Interviewer: The target is a barstar (barnase inhibitor) domain-containing protein, or possibly one domain of it: MTQAIYYVNQSSLERNLVKGKNSKAFANIPEQSITIPMEERLNKETLLRSLAKACNFPSWFSHNWDAAWDCLTDSDIEYLTLDLTAVKSINIEDFNVFKSLIEDAFKEFGKPQLWIVVASDDLS

The starting minibinder is: SNEETGEGREERERRERERRRRIYAPRDKAMEKVGAVFFRMIAEVRALKAANSGSPELVAAYDALEARLMNQMLLEIAELDEQAAELENQ

Co-folded model of the target and the binder:
């Protein structure tokens, strides 16, 4: 069964990259996924800014969820990767709105899918 | 018949979005509760780190603890996402 959103542990990606250089850049993430880098704070403003930059949204993009919906669903973008490994603060309500936007777009249009990369605690 | 007008298709799609919201709204509320608990703990760890900034050993320990709390929070959030997706596919 195919889902709109998957979570991937950073150490799983690092282990796969170290062991297997061939063909797959990341074990479970599609080769052509567009990475949305995040700095330390995840909220509506930082999400929309990073998304717009990573996906090259038009200059008229008005940093709001409806505009992001239009830009994503009108695009050919199939795969997104949200990199949370540097994130130290998350506005959970904004994060939920973004995930719902992806879930609704995937259900309605079959795209995009989202992989969320989380920091590993393998430092034990 | 499976033929739909534009208005019939829009109404079906609207109902489907409402159904998904009913599945995902409890997920969202549970995630907000998880976030509140973990970020309260993280705030306390950050305060302890600041109070012990003169000890590199304690600073490193508090940094490690903060990272583990953040990771554990995100793992719980991921489980809630998986549960909601399972319900949607029923």

All structures and binding outcomes here are computed predictions, not measurements.

Does the binder substitution Glu88→Tyr favour or disfavour binding?

Designer: It favours predicted binding, and this variant becomes the baseline. Glu88, on the binder's second helix, only grazes target Lys107, whereas tyrosine rests against it, a closer engagement that may explain the gain. Binder Arg20 also picks up a salt bridge to target Glu108.

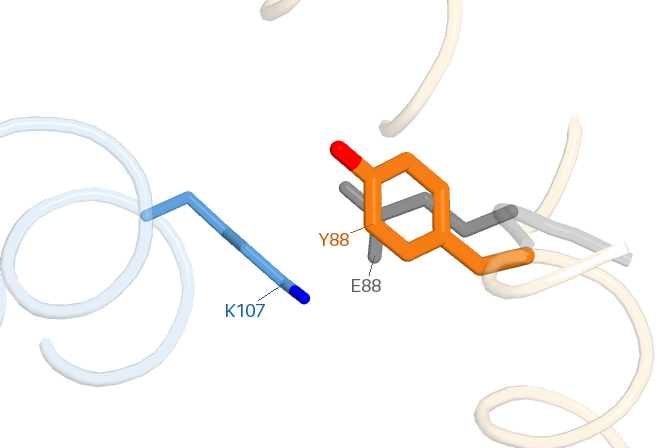
Glu88→Tyr, with the old side chain in gray, the new one in orange and target Lys107 in blue. These views use one predicted model apiece and draw its polar contacts as dashes; the discussion ignores those that don't recur across predictions.

Interviewer: True or false: Arg20→Asn with Asn89→Asp would boost affinity.

Designer: False; predicted affinity falls sharply. Arg20, on the first helix, lies against target Asp104 and Lys107 and forms salt bridges with Asp104 and Glu108. The short, neutral asparagine keeps none of this. Binder position 89 has no lasting contact either way, so the lost arginine is the likelier cause.

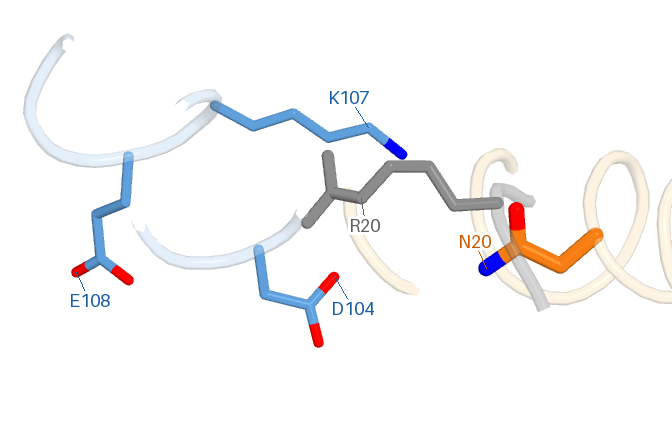
Arg20→Asn, with target Asp104, Lys107 and Glu108.

Interviewer: Should Ile77→Tyr and Ala78→Ile go into affinity maturation?

Designer: No; they seem to undermine modelled binding severely. On the second helix, Ala78 sits against target Tyr7, while Ile77 brushes target Tyr7, Ile92, Phe95 and Lys99. The variant cannot be placed reliably on the target. Larger side chains may crowd this patch, but neither can be singled out.

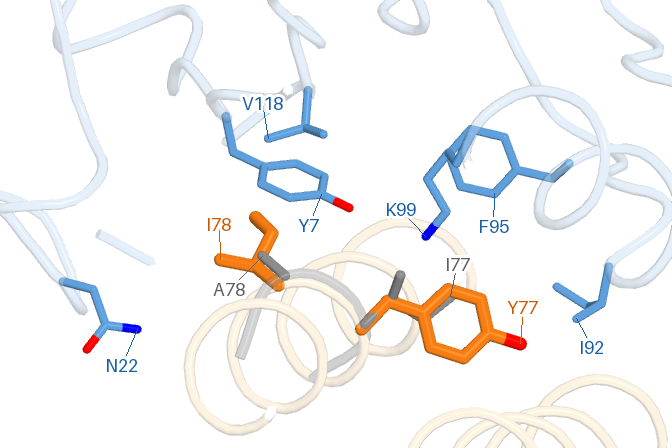
Ile77→Tyr and Ala78→Ile, with target residues including Tyr7, Ile92, Phe95 and Lys99.

Interviewer: How do Arg20→Tyr and Glu79→Gln affect binding?

Designer: They disfavour it in the prediction. Tyr20 hydrogen-bonds to target Glu103 but gives up the salt bridges to Asp104 and Glu108, suggesting that this acidic patch prefers a positive charge. Binder position 79 loses only a faint touch on target Lys21.

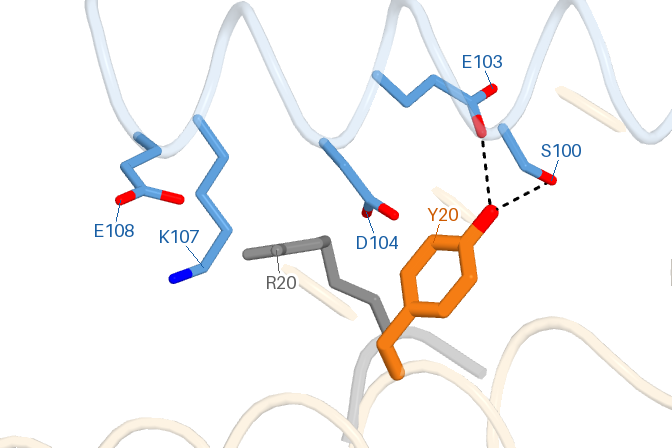
Arg20→Tyr, with target Glu103, Asp104, Lys107 and Glu108.

Interviewer: True or false: Arg20→Ile with Ala78→Tyr would raise affinity.

Designer: False; computed affinity drops steeply. No trustworthy bound arrangement emerges, so the new contacts are unknown. Isoleucine cannot supply arginine's salt bridges, and tyrosine may be too bulky where alanine meets target Tyr7. Either could be responsible.

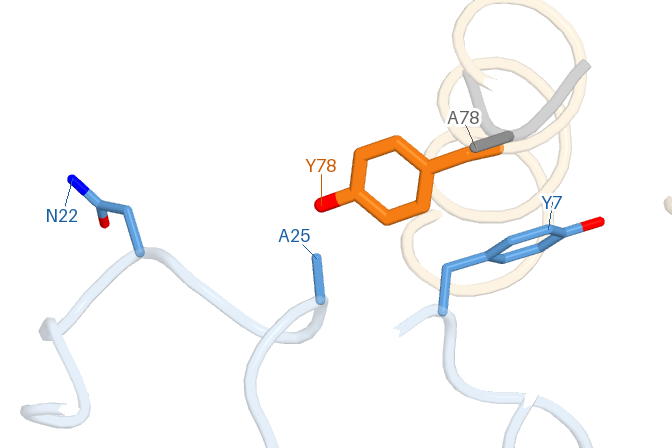
Ala78→Tyr, with target Tyr7, Asn22 and Ala25.

Interviewer: Are Glu32→Lys and Phe39→Glu worth including?

Designer: They are optional; predicted binding seems unaffected, and the baseline stays. On the first helix, Lys32 turns a like-charge encounter with target Glu93 into a salt bridge. Meanwhile, Phe39's packing against target Ser89 and Ile90 dwindles to a glancing contact between glutamate and Ile90. A gain and a loss may cancel, or neither may matter much.

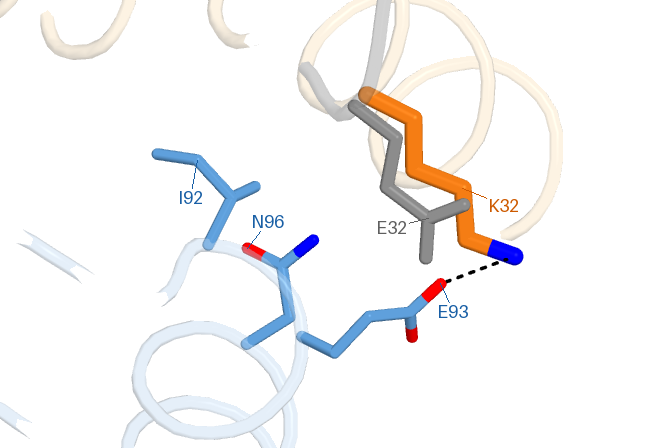
Glu32→Lys, with target Ile92, Glu93 and Asn96.

Interviewer: Does Asn71→Trp favour or disfavour binding?

Designer: It strongly disfavours predicted binding. Asn71, on the second helix, hydrogen-bonds to the backbone of target Ala119 and touches Asp121. Tryptophan spreads across target Ala119, Ser120 and Asp121 but loses that bond. This loop appears to suit a small polar partner better than a large ring.

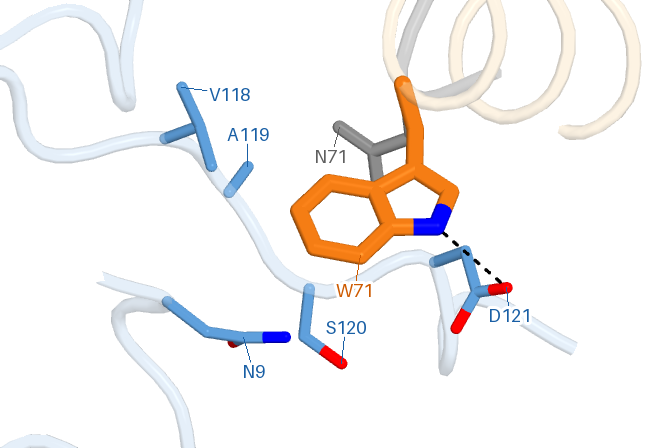
Asn71→Trp, with target Ala119, Ser120 and Asp121.

Interviewer: True or false: Arg17→Lys with Glu66→Phe would improve affinity.

Designer: False; expected affinity is far lower. In the baseline, Arg17 on the first helix pairs with target Glu108, and Glu66 on the second skims target Lys88. The variant has no dependable placement to explain the loss. Lysine preserves the charge, making phenylalanine the more drastic change, though not a proven cause.

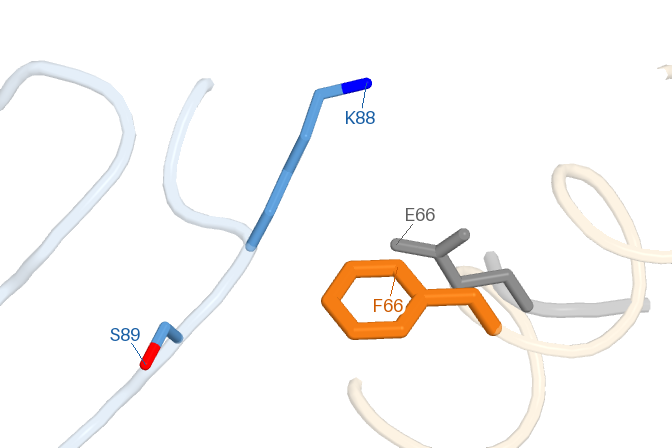
Glu66→Phe, with target Lys88 and Ser89.

Interviewer: Should Asp28→Ala and Met31→Leu go forward?

Designer: No; they are predicted to weaken binding. Both sit on the first helix. Alanine gives up most of Asp28's contact with target Asn96, while leucine settles against Asn96 in place of methionine's light contacts with Ile92, Asn96 and Lys99. Binder Arg17 and Arg20 also lose their bridges to target Glu108, so the cost may be partly indirect.

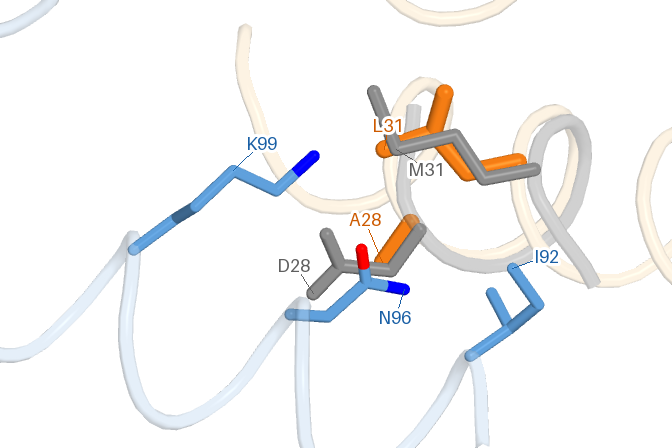
Asp28→Ala and Met31→Leu, with target Ile92, Asn96 and Lys99.

Interviewer: What do Glu66→Asp and Tyr88→Glu do for binding?

Designer: They favour it in the model, giving a new baseline. The restored Glu88 now forms a salt bridge with target Lys107 in place of tyrosine's packing, and the shorter Asp66 loses a marginal contact with target Lys88. Only Asp66 distinguishes this variant from the start, so it appears beneficial, although its contacts do not show why.

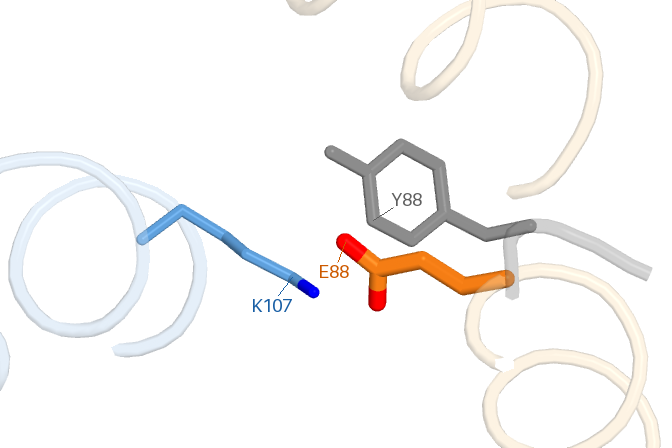
Tyr88→Glu, with target Lys107.

Interviewer: True or false: Met31→Ser with Asn89→Trp would boost affinity.

Designer: True, predicted affinity goes up, and both join the baseline. Position 31 trades methionine's packing against target Lys99 for a serine hydrogen bond to target Asn96, a plausible fit for that polar surface. Near the binder's end, Asn89 grazes target Thr2 and Gln3, and tryptophan only Thr2. Neither substitution can take the credit alone.

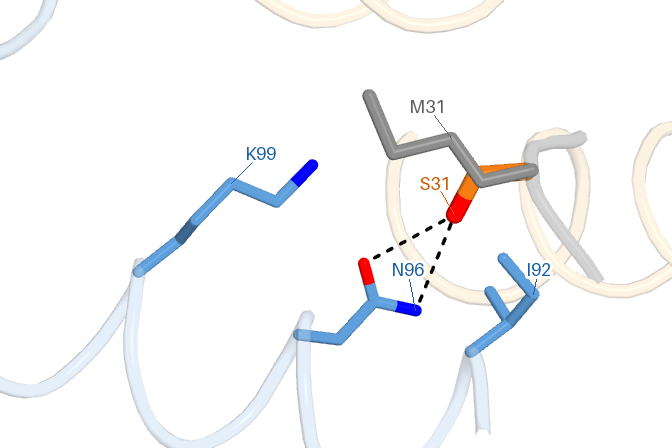
Met31→Ser, with target Ile92, Asn96 and Lys99.

Interviewer: Do Ala67→Gly and Met70→Gly belong in affinity maturation?

Designer: No; modelled binding suffers badly. Met70 leans on target Lys88, and Ala67 lightly touches target Asp121. With the glycines, the binder sits differently: Gly67 makes a backbone hydrogen bond with target Ile90, while Gly70 scarcely reaches Ile90 and Ile92. Lost packing and a more flexible second helix could both contribute.

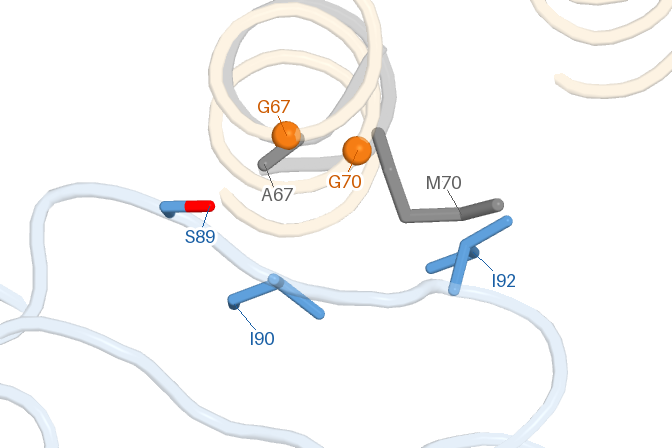
Ala67→Gly and Met70→Gly, with target Ser89, Ile90 and Ile92 and the old binder overlaid on the new pose.

Interviewer: Does Arg17→Asn favour or disfavour binding?

Designer: It is predicted to do neither, so the baseline keeps arginine. Asparagine loses the salt bridge to target Glu108, and binder Arg20 loses some contacts too. However, binder Arg19 now pairs with target Asp104 and lies against Lys107, so a neighbouring arginine may compensate.

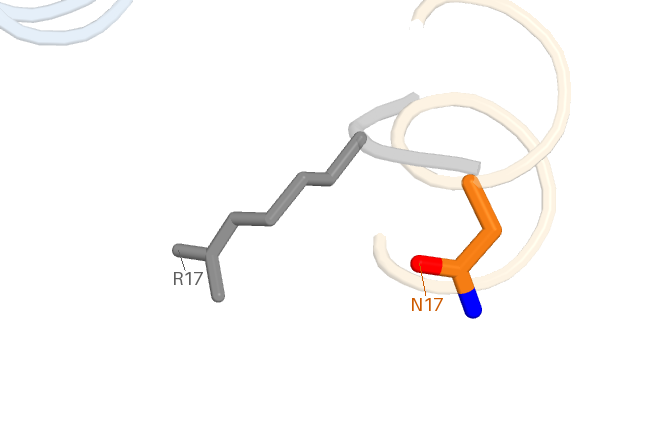
Arg17→Asn, with the old binder overlaid on the new pose and no target residue near enough to draw.

Interviewer: True or false: Glu32→Tyr with Glu82→His would increase affinity.

Designer: False; computed affinity stays about level, and neither is kept. Tyr32 removes the like-charge pairing with target Glu93 and lies against both it and Ile92. On the second helix, previously unengaged position 82 gains a hydrogen bond to target Gln3. Binder Arg17 loses its bridge to target Glu108, but the contacts do not clearly explain the flat result.

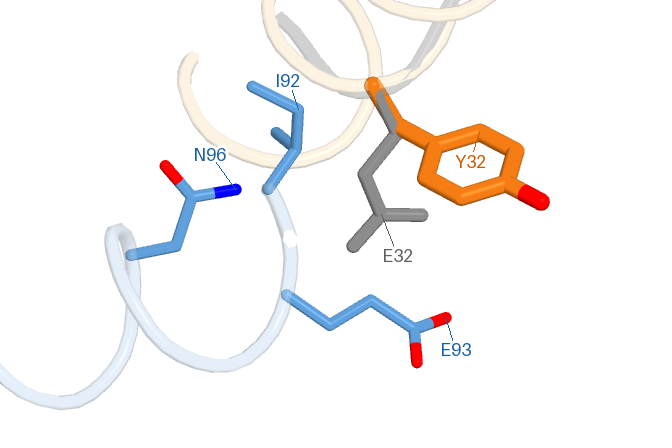
Glu32→Tyr, with target Ile92, Glu93 and Asn96.

Interviewer: Should Glu32→Val be included on its own?

Designer: It is optional; predicted binding hardly moves, and Glu32 stays. Valine exchanges contact with target Glu93 for hydrophobic contact with Ile92. Since this single substitution removes the negative charge without benefit, the apparent repulsion probably costs little.

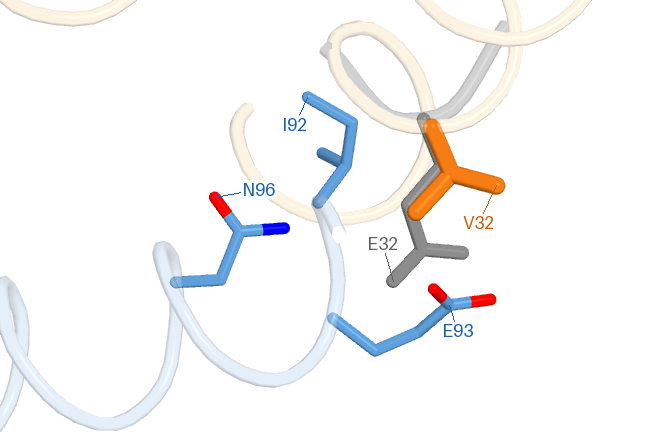
Glu32→Val, with target Ile92, Glu93 and Asn96.

Interviewer: How does binding respond to Arg17→Phe with Glu88→Lys?

Designer: The pair disfavours predicted binding. Phe17 loses the salt bridge to target Glu108, as does binder Arg20, and binder Lys88 loses glutamate's slight contact with target Lys107. Because asparagine is tolerated at position 17, a positive charge near Lys107 is a reasonable suspect, though phenylalanine may also contribute.

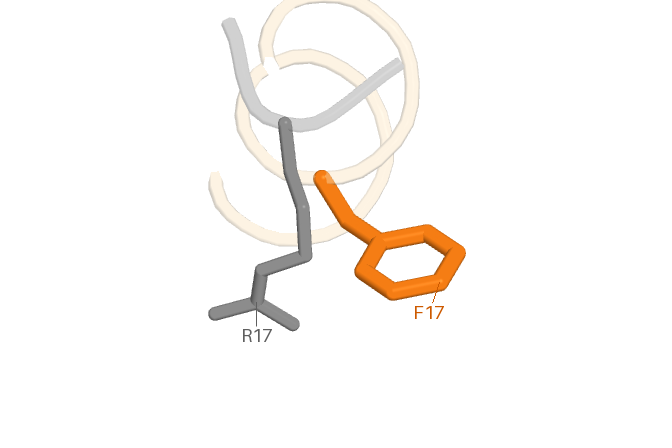
Arg17→Phe, with the old binder superimposed on the new pose and no target residue close enough to show.

Interviewer: True or false: Tyr24→Phe would boost affinity.

Designer: False; modelled affinity is essentially unchanged, and tyrosine stays. Either ring on the first helix rests against target Glu103, so the hydroxyl looks dispensable. Binder Arg27 loses its hydrogen bond to target Ser100 without an evident penalty.

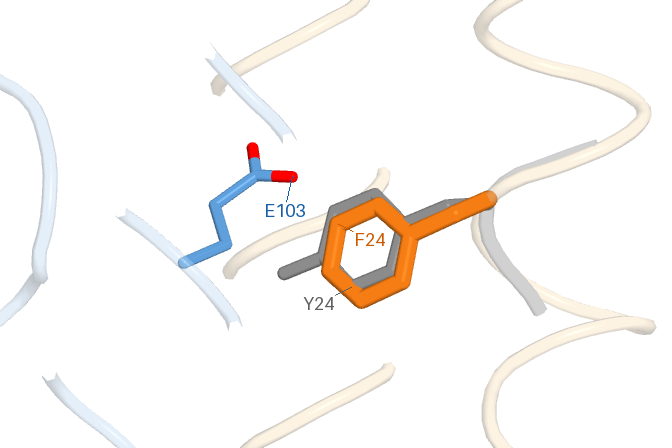
Tyr24→Phe, with target Glu103.

Interviewer: Should Ser31→Gly and Arg68→Ala go into affinity maturation?

Designer: They are optional; expected binding is about the same, so the baseline holds. Gly31 loses the hydrogen bond to target Asn96 and just brushes Ile92. On the second helix, Ala68 keeps only a trace of arginine's contact with target Asp121. Neither interaction seems essential, which cautions against crediting serine's hydrogen bond for the earlier gain.

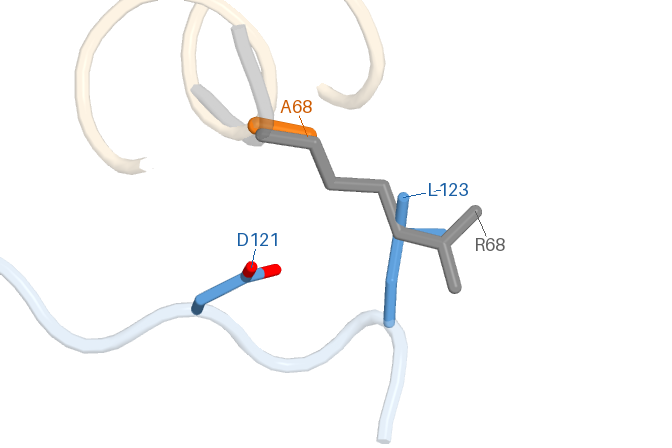
Arg68→Ala, with target Asp121 and Leu123.

Interviewer: Does Asn71→Ser favour or disfavour binding?

Designer: It does neither in the prediction, and asparagine stays. Serine gives up the packing against target Asp121 but preserves the hydrogen bond to the backbone of Ala119. Set beside the tryptophan result, this suggests that the bond, a compact side chain, or both matter more than broad contact.

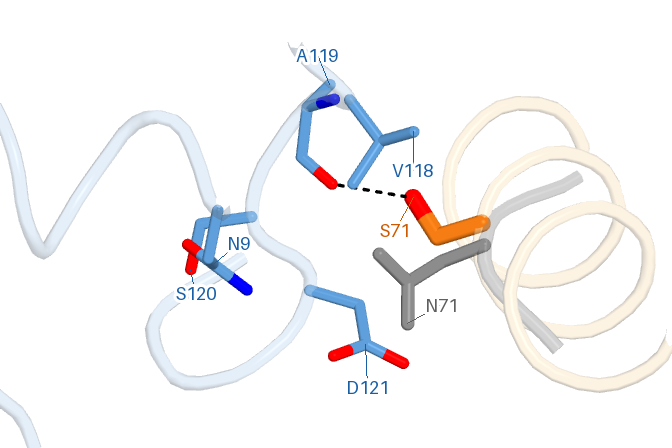
Asn71→Ser, with target Ala119, Ser120 and Asp121.

Interviewer: Which variant ranks best overall?

Designer: The one carrying Met31→Ser, Glu66→Asp and Asn89→Trp, with position 88 back at glutamate. Its predicted binding is far better than the start's, and its interface is modelled with confidence. Its sequence is: SNEETGEGREERERRERERRRRIYAPRDKASEKVGAVFFRMIAEVRALKAANSGSPELVAAYDALDARLMNQMLLEIAELDEQAAELEWQ

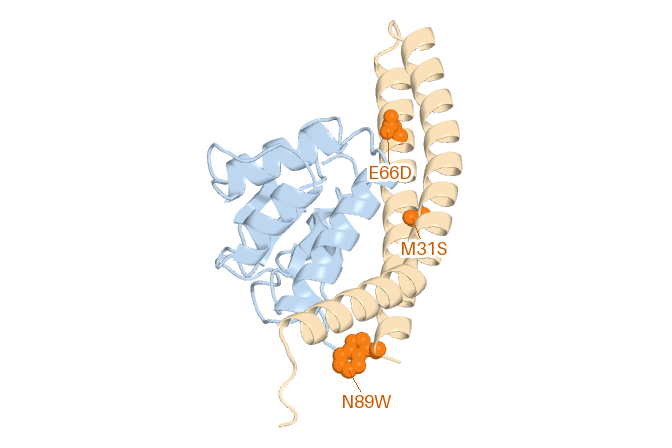
The whole final complex, with the target in pale blue, the binder in pale orange and binder Ser31, Asp66 and Trp89 as orange spheres.

Interviewer: What does this target want from a binder?

Designer: The predictions favour positive charge on the first helix facing target Asp104 and Glu108, especially Arg20. Every variant replacing it fares worse, though each carries a second substitution. They also favour a compact hydrogen-bonding residue, asparagine or serine, at binder position 71 beside target Ala119. Tyrosine and phenylalanine serve equally at position 24 against target Glu103, and glutamate or tyrosine at 88 can engage target Lys107. Binder position 31 accepts small residues, and 32 is permissive. Asp66 and the pairing of Ser31 with Trp89 are favoured for reasons the contacts leave unclear.

The modelled interface also rests on binder Arg27 pairing with target Glu103, Arg46 bonding to the backbone of target Lys88, Leu74 meeting target Leu84 and Val118, and Asp81 engaging target Tyr7 and Lys99, although no variant tests these.

The clearest thing to avoid is tryptophan at binder position 71. With less certainty, because the substitutions come in pairs, the predictions also favour keeping Asp28 and avoiding extra bulk at 77 and 78, glycines at 67 and 70, phenylalanine at 66 and lysine at 88.